Designing a minibinder for a 2'-5' RNA ligase family protein from Actinomycetes

Target sequence: MPTVELLLDDELDGRVRAVWALLADAGLPSLAEHRHPTNRPHLTLAAADALPPDGWLAAALGGLPLALRLDGALSVGGSRGSLVWAVVPSRALLQVQAAVSEVVRPRSPWMRPDLWTPHVTLMPRATPAQRAEAVRLLADLPAAEGGLVAARSYDEATRTVRELPAPR

Starting binder: MARFVAMLPFMKGGKRFYILILSDGTFYVEPGYELSPEEEKLAKKVVKRFKEKGYLDPDKPSYDQEELRKDFEEVKKEFEEEK

The two are predicted to dock like this:
Amino acid sequence: MPTVELLLDDELDGRVRAVWALLADAGLPSLAEHRHPTNRPHLTLAAADALPPDGWLAAALGGLPLALRLDGALSVGGSRGSLVWAVVPSRALLQVQAAVSEVVRPRSPWMRPDLWTPHVTLMPRATPAQRAEAVRLLADLPAAEGGLVAARSYDEATRTVRELPAPR
Amino acid sequence: MARFVAMLPFMKGGKRFYILILSDGTFYVEPGYELSPEEEKLAKKVVKRFKEKGYLDPDKPSYDQEELRKDFEEVKKEFEEEK
């Protein structure tokens, strides 16, 4: 399913990749195991089977760049869920997500305003035991700060990336 | 050693907010947000429920946010019924 994604500044991107590497070195599921060049740390704003024209998405993304704070490991998705680095919500981030969600139809349930949890994925499709081990491994993981500096649309099925222009 | 346990969305005045709960039982919404007395009572009741469920235990794994949100909705209903 195609996604609308925000990308991190280079320093924070490197910090997330370092956490991915730490998890992989411990034998845990990790996005470091995904070798395709399109694999990057990101925050997903929206997904739909058919995205609107890129000009509509670019207009909705007028609030970039955004400050970003990652804090806390959270479990999402039950028995085969993910471990994520939670994104501390900000007014500006929520406004951008709301604007994107207005032009993306039909909306996936998880992107509804009352359900959306901003995050950066650390460990995909993990068992509760794997997530528990990761939480212990990451017990001293400090909060990280940086920026959301770019946007893209991404279709995993075709491995297609389209950069979305940042506003001036 | 406090860490994030939950991000609980709620709507107020047509705007989306989150109650952010830490493992030491502290909570907040966002910088500069002042919880009303009613909101503070609700948040404390939620923290109490999460303690009872073991969600705040520093030695246990992070729990699925959907489970925490179900308990949050239950507490909200109980809170409204007590008014």

The structures and the effects of every change are computed predictions, not measurements.

1. Problem: Binder strand residue M7 rests on target P89, T117 and P118; strand residue R16 hydrogen-bonds to target R91, L94, Q97 and P113; and helix residue Q65 pairs backbones with target S75. What do M7L, R16Y and Q65N do together? Solution: They are predicted to weaken binding greatly, so the starting design remains the baseline. No reliable complex emerges. Tyrosine probably cannot reproduce arginine's hydrogen bonds, though any of the changes could be responsible.

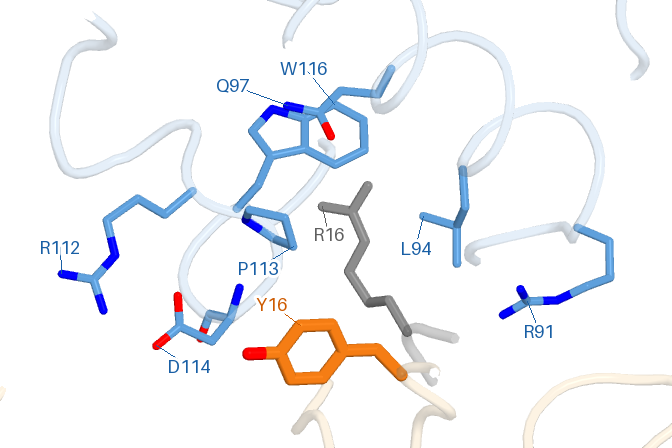
R16Y, laid onto the earlier pose near target R91, L94, Q97 and P113, with the old side chain gray, the new one orange and target residues blue. Dashes in these pictures mark polar contacts in a single prediction; some don't hold up in repeat predictions, and the text doesn't count them.

2. Problem: In the binder's loops, F4 lies against target D71 and G72, while Y63 grazes target S75. How does a candidate with F4K and Y63D fare? Solution: It scores far below the baseline and is dropped. Its placement on the target is uncertain. Lysine might seem a good partner for D71, but trading both aromatic rings for charges may sacrifice useful packing.

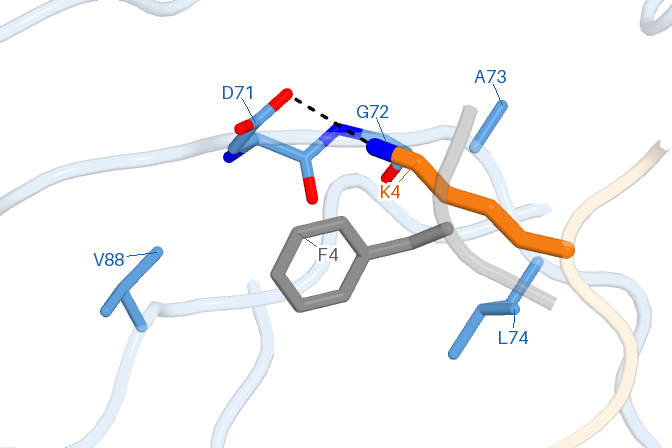
F4K beside target D71, G72 and L74.

3. Problem: Binder F4 covers target D71 and G72, R16 reaches target L94, Q97 and P113, and loop residue S62 hydrogen-bonds to the target's S75 backbone. What follows from F4H, R16I and S62A? Solution: A large predicted gain makes this candidate the baseline. H4 keeps the ring's contacts, and A62 meets target V135. I16 retains a backbone hydrogen bond to target R91 and packs against P113 and D114, but lets go of L94 and Q97. The new nonpolar contact at 62 may help, though no change can be credited alone.

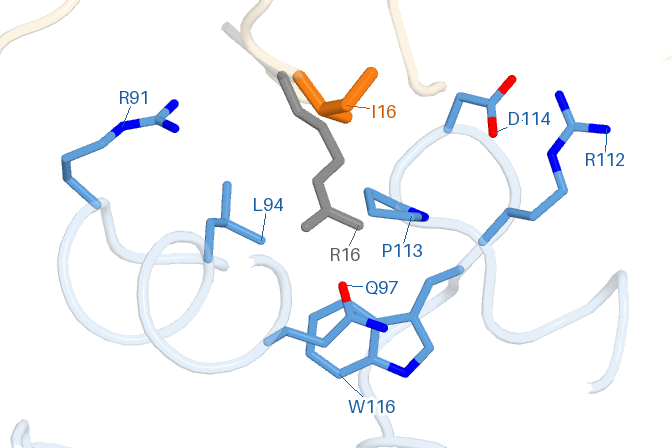
R16I among target R91, L94, Q97, P113 and D114.

4. Problem: On the binder's strands, V5 only brushes target L74, and E30 forms a salt bridge with target R91. What is the effect of V5F with E30R? Solution: The pair is expected to hurt badly and is not kept. The binder finds no dependable pose. Charge reversal beside R91 is a plausible cause, and the larger ring at 5 may also fit poorly.

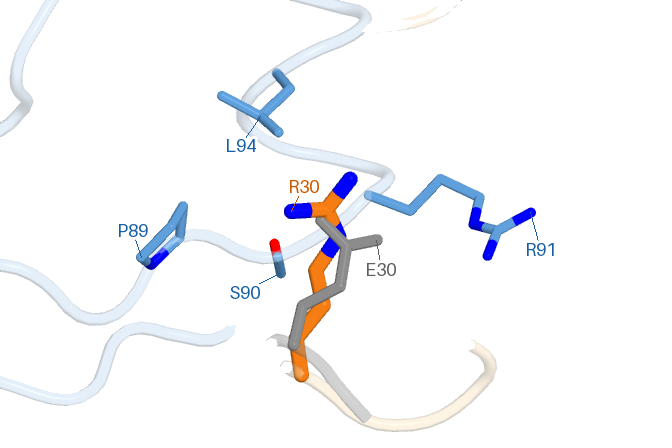
E30R near target P89, S90 and R91.

5. Problem: Binder V5 skims target L74, E30 pairs with target R91, and loop residue D64 hydrogen-bonds to target S75 and forms a salt bridge with R131. How do V5I, E30N and D64Q compare with the baseline? Solution: They score far below it and are discarded. I5 still hardly reaches L74, N30 rests on target P89, and Q64 lies against target G77 and G78. Both salt bridges vanish, binder K15 sits near the like-charged R91, and binder F17 and A62 lose their packing. Removing the acids probably spoils the charge match with the target's arginines.

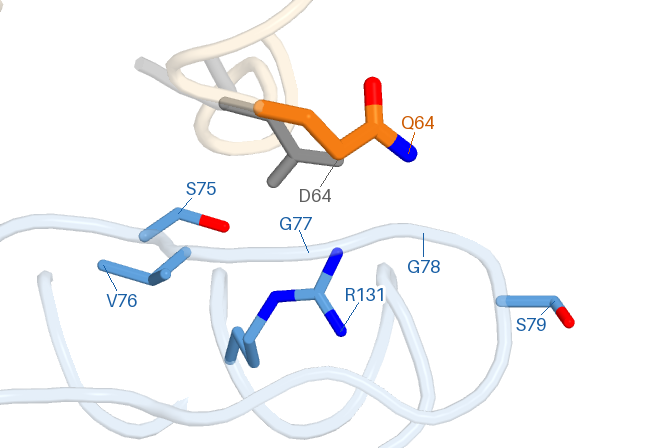
D64Q near target S75, G77, G78 and R131.

6. Problem: Binder H4 touches target D71 and G72, I16 touches P113 and D114, and helix residue R69 hydrogen-bonds to target L115 and T117. What happens with H4L, I16R and R69F? Solution: Predicted binding is about the same, and the baseline stays. L4 contacts target G72 and L74, R16 regains hydrogen bonds to target L94 and Q97, and F69 replaces polar bonds with packing on L115. Gains and losses may cancel, or each change may matter little.

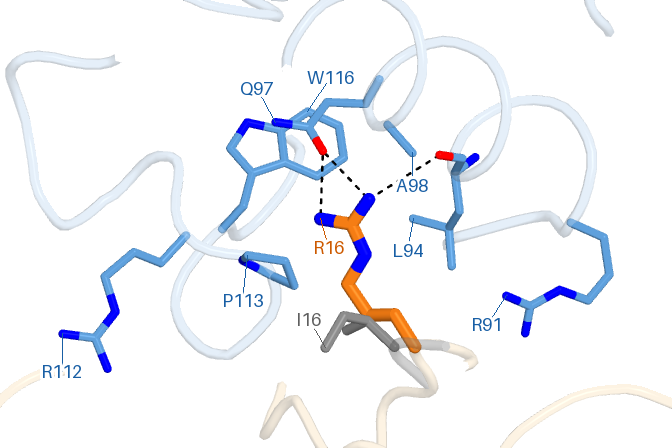
I16R among target R91, L94, Q97 and P113.

7. Problem: Binder strand residue A6 has only a glancing contact with target L74, while I16 leans on target P113 and D114. What comes of A6K and I16V? Solution: The predicted loss is large, so neither is retained. No trustworthy binding arrangement appears. A long, charged lysine may be hard to accommodate near L74, and valine offers less packing surface than isoleucine.

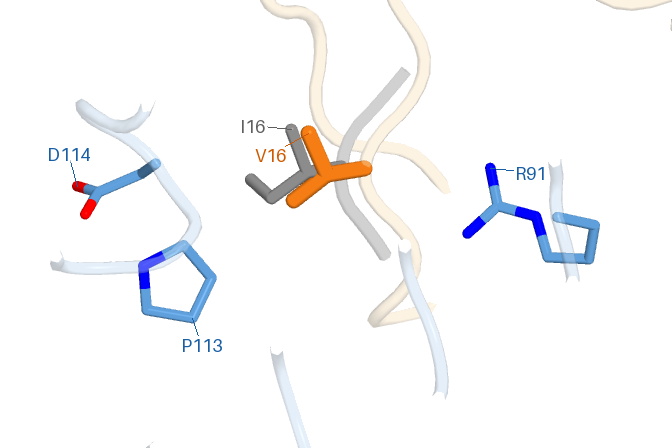
I16V, laid onto the earlier pose beside target R91, P113 and D114.

8. Problem: In the binder's helix, Q65 packs against target L74 and pairs backbones with S75, and E66 hydrogen-bonds to the target's G77 backbone. Do Q65M and E66D help or hurt? Solution: They are predicted to diminish binding sharply and are set aside. M65 keeps the old contacts and adds target V76, but D66 scarcely reaches G77. Binder D64 loses its bond to S75, and M7 shifts from target P118 to A86. The shorter acid may loosen this polar network, a cost the added packing does not repay.

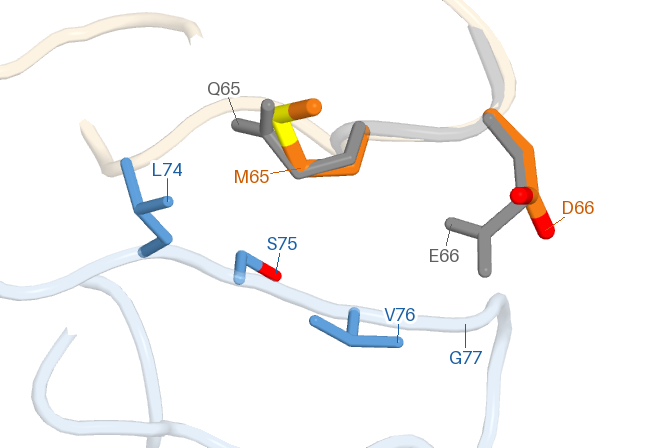
Q65M and E66D along target L74, S75, V76 and G77.

9. Problem: Binder E30 forms a salt bridge with target R91, and Q65 shares a backbone hydrogen bond with target S75. Where do E30A and Q65P leave the design? Solution: This candidate scores far below the baseline, which stands. Its docking is unresolved. Alanine removes the charge, while proline lacks a backbone NH and tends to disrupt helices, so either could be to blame.

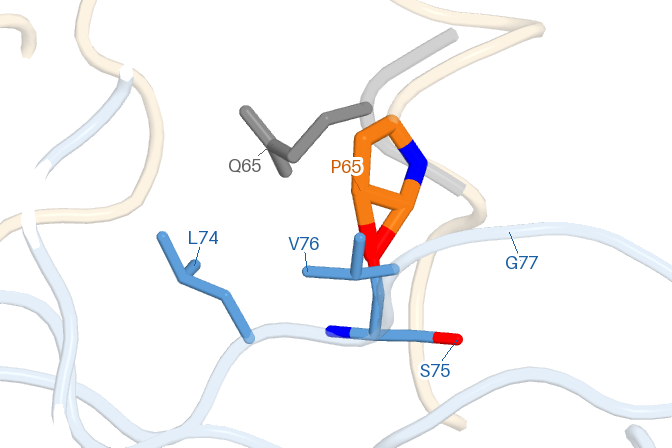
Q65P beside target L74, S75 and V76.

10. Problem: Binder strand residue Y18 nestles against target P89, L94 and P118 and hydrogen-bonds to the W116 backbone. Y28, on another binder strand, grazes target V88. What do Y18R and Y28M bring? Solution: They bring a large predicted loss and are dropped. No convincing complex forms. The proline and leucine surface around position 18 probably suits an aromatic ring better than a charge, although Y28M may contribute.

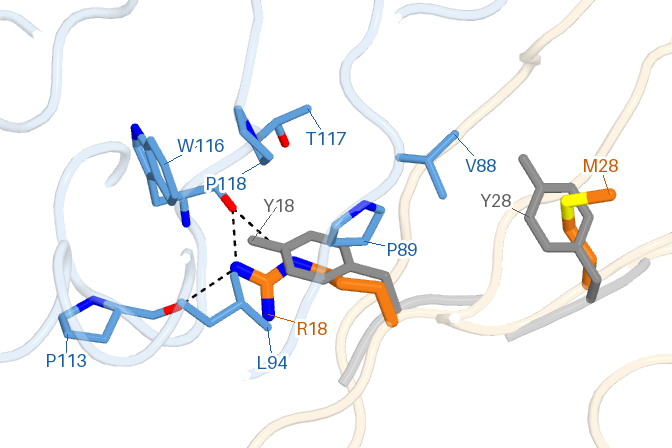
Y18R and Y28M near target V88, P89, L94, W116 and P118.

11. Problem: Binder strand residue F17 lies against target R91, and its neighbor Y18 fills the patch around target P89, L94 and P118. How does F17W with Y18D perform? Solution: The pair is expected to hurt severely, and the baseline is unchanged. The pose is too uncertain to interpret. Aspartate would leave a short, charged group on a nonpolar patch, a likely penalty whatever the tryptophan does.

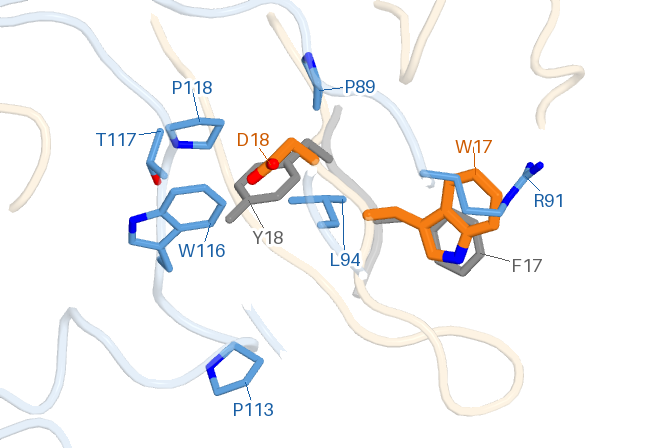
Y18D and F17W near target P89, R91, L94 and P118.

12. Problem: Binder E30 pairs with target R91, and E66 bonds to the target's G77 backbone. What results from E30R and E66L? Solution: Binding is predicted to weaken greatly, so neither carries forward. R30 only skims target V88 and P89, while L66 meets target W110. Binder I16 and F17 lose their contacts with R91, K15 sits near its positive charge, and D64 releases target S75. Repulsion around R91 is a reasonable inference, though the loss of E66 may also matter.

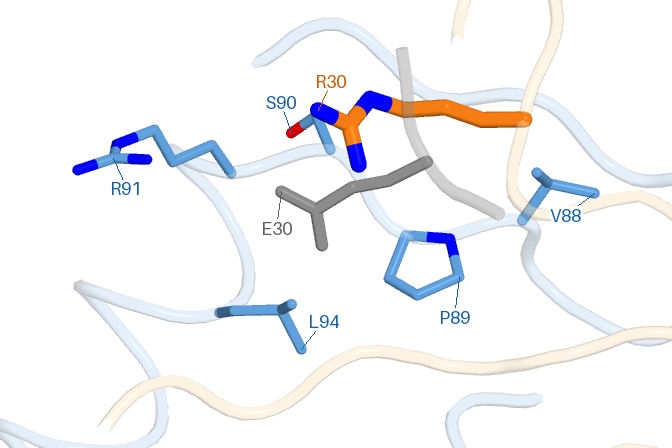
E30R beside target V88, P89 and R91.

13. Problem: Binder I16 packs against target P113 and D114 and bonds through its backbone to R91, whereas loop residue G32 has no lasting target contact. What do I16R and G32P do? Solution: They are predicted to strengthen binding, and this candidate becomes the baseline. R16 again hydrogen-bonds to target L94, Q97 and P113. P32 makes no steady contact but may stiffen its loop. Binder M7 gains target A86, K15 replaces F17 against R91, and A62 slips off V135. Binder E30 trades its salt bridge for packing on target V88, so that bridge seems dispensable. Arginine's extra bonds may help, but it has not been tested alone.

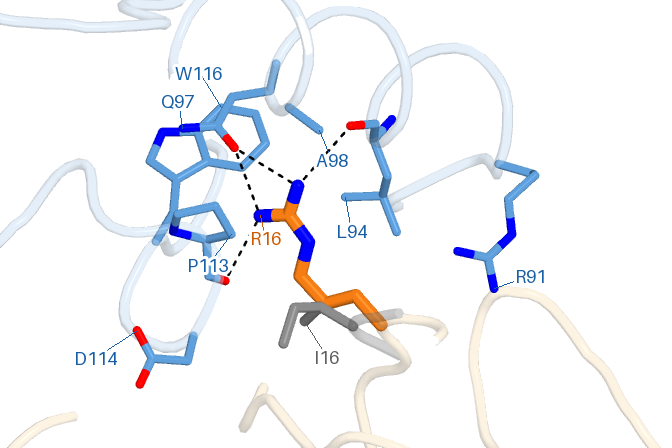
I16R with target R91, L94, Q97, P113 and D114.

14. Problem: Binder R16 bonds to target R91, L94, Q97 and P113, Y18 covers target P89, L94 and P118, and loop residue D59 brushes target R136. How do R16K, Y18H and D59S fare? Solution: They score far below the baseline and are discarded. K16 bonds to target R91, P113 and W116 but misses Q97. H18 keeps P89 and bonds to target T117 but leaves L94 and P118, and S59 makes no stable contact. Binder D64 also loses its bonds to target G77 and G78. The smaller, more polar ring probably covers the nonpolar patch less well, though its share of the loss is unclear.

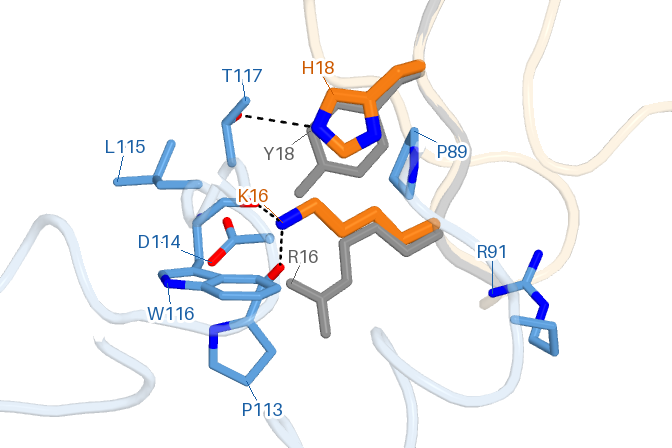
R16K and Y18H near target P89, R91, P113, W116 and T117.

15. Problem: In a binder loop, A62 lightly touches target S75 and V135, and Y63 grazes S75. What is the effect of A62L with Y63A? Solution: The pair is predicted to boost binding, and both changes are kept. L62 packs against target L74 and V135, while A63 remains marginal. Leucine plausibly bridges hydrophobic side chains that alanine is too short to span, though removing the tyrosine may also contribute.

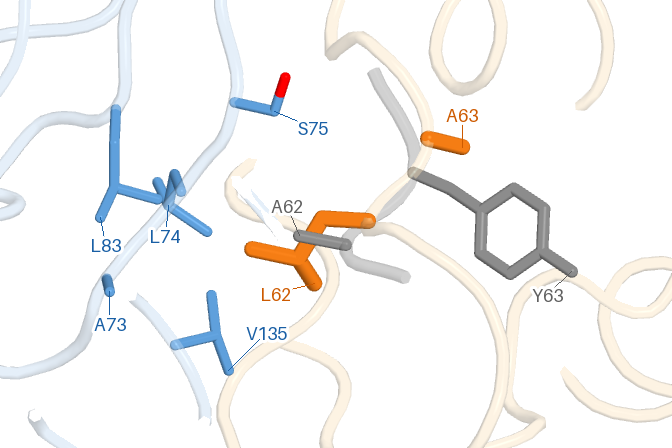
A62L and Y63A near target L74, S75 and V135.

Candidate 15 is the best design overall, scoring far above the start with a confidently predicted interface. It carries F4H, G32P, S62L and Y63A, with arginine restored at 16.

Final binder: MARHVAMLPFMKGGKRFYILILSDGTFYVEPPYELSPEEEKLAKKVVKRFKEKGYLDPDKPLADQEELRKDFEEVKKEFEEEK

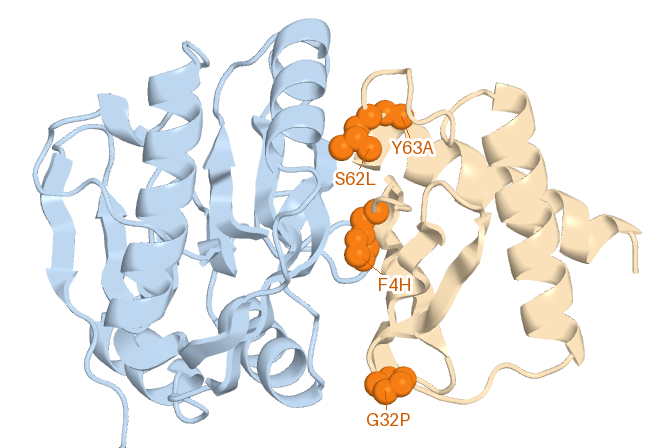
The final complex, with the target pale blue, the binder pale orange and side chains that differ from the start as orange spheres.

For this target, the predictions favor nonpolar packing bordered by hydrogen bonds, many of them to its backbone. The patch around target P89, L94 and P118 suits tyrosine at binder position 18, with methionine at 7 alongside. Position 16 accepts isoleucine or arginine, the latter reaching target Q97. Leucine at 62 spans target L74 and V135, and histidine at 4 covers D71 and G72. D64 and Q65 hold the target's stretch from S75 to G78, and the predictions favor keeping glutamate at 30 and 66. Position 69 appears more tolerant.

The predictions argue against a charged or small polar residue at binder position 18, a positive charge at 30 near target R91, proline at 65, and removing the acids at 30 and 64. Because every candidate combines changes, these preferences for individual positions remain inferences.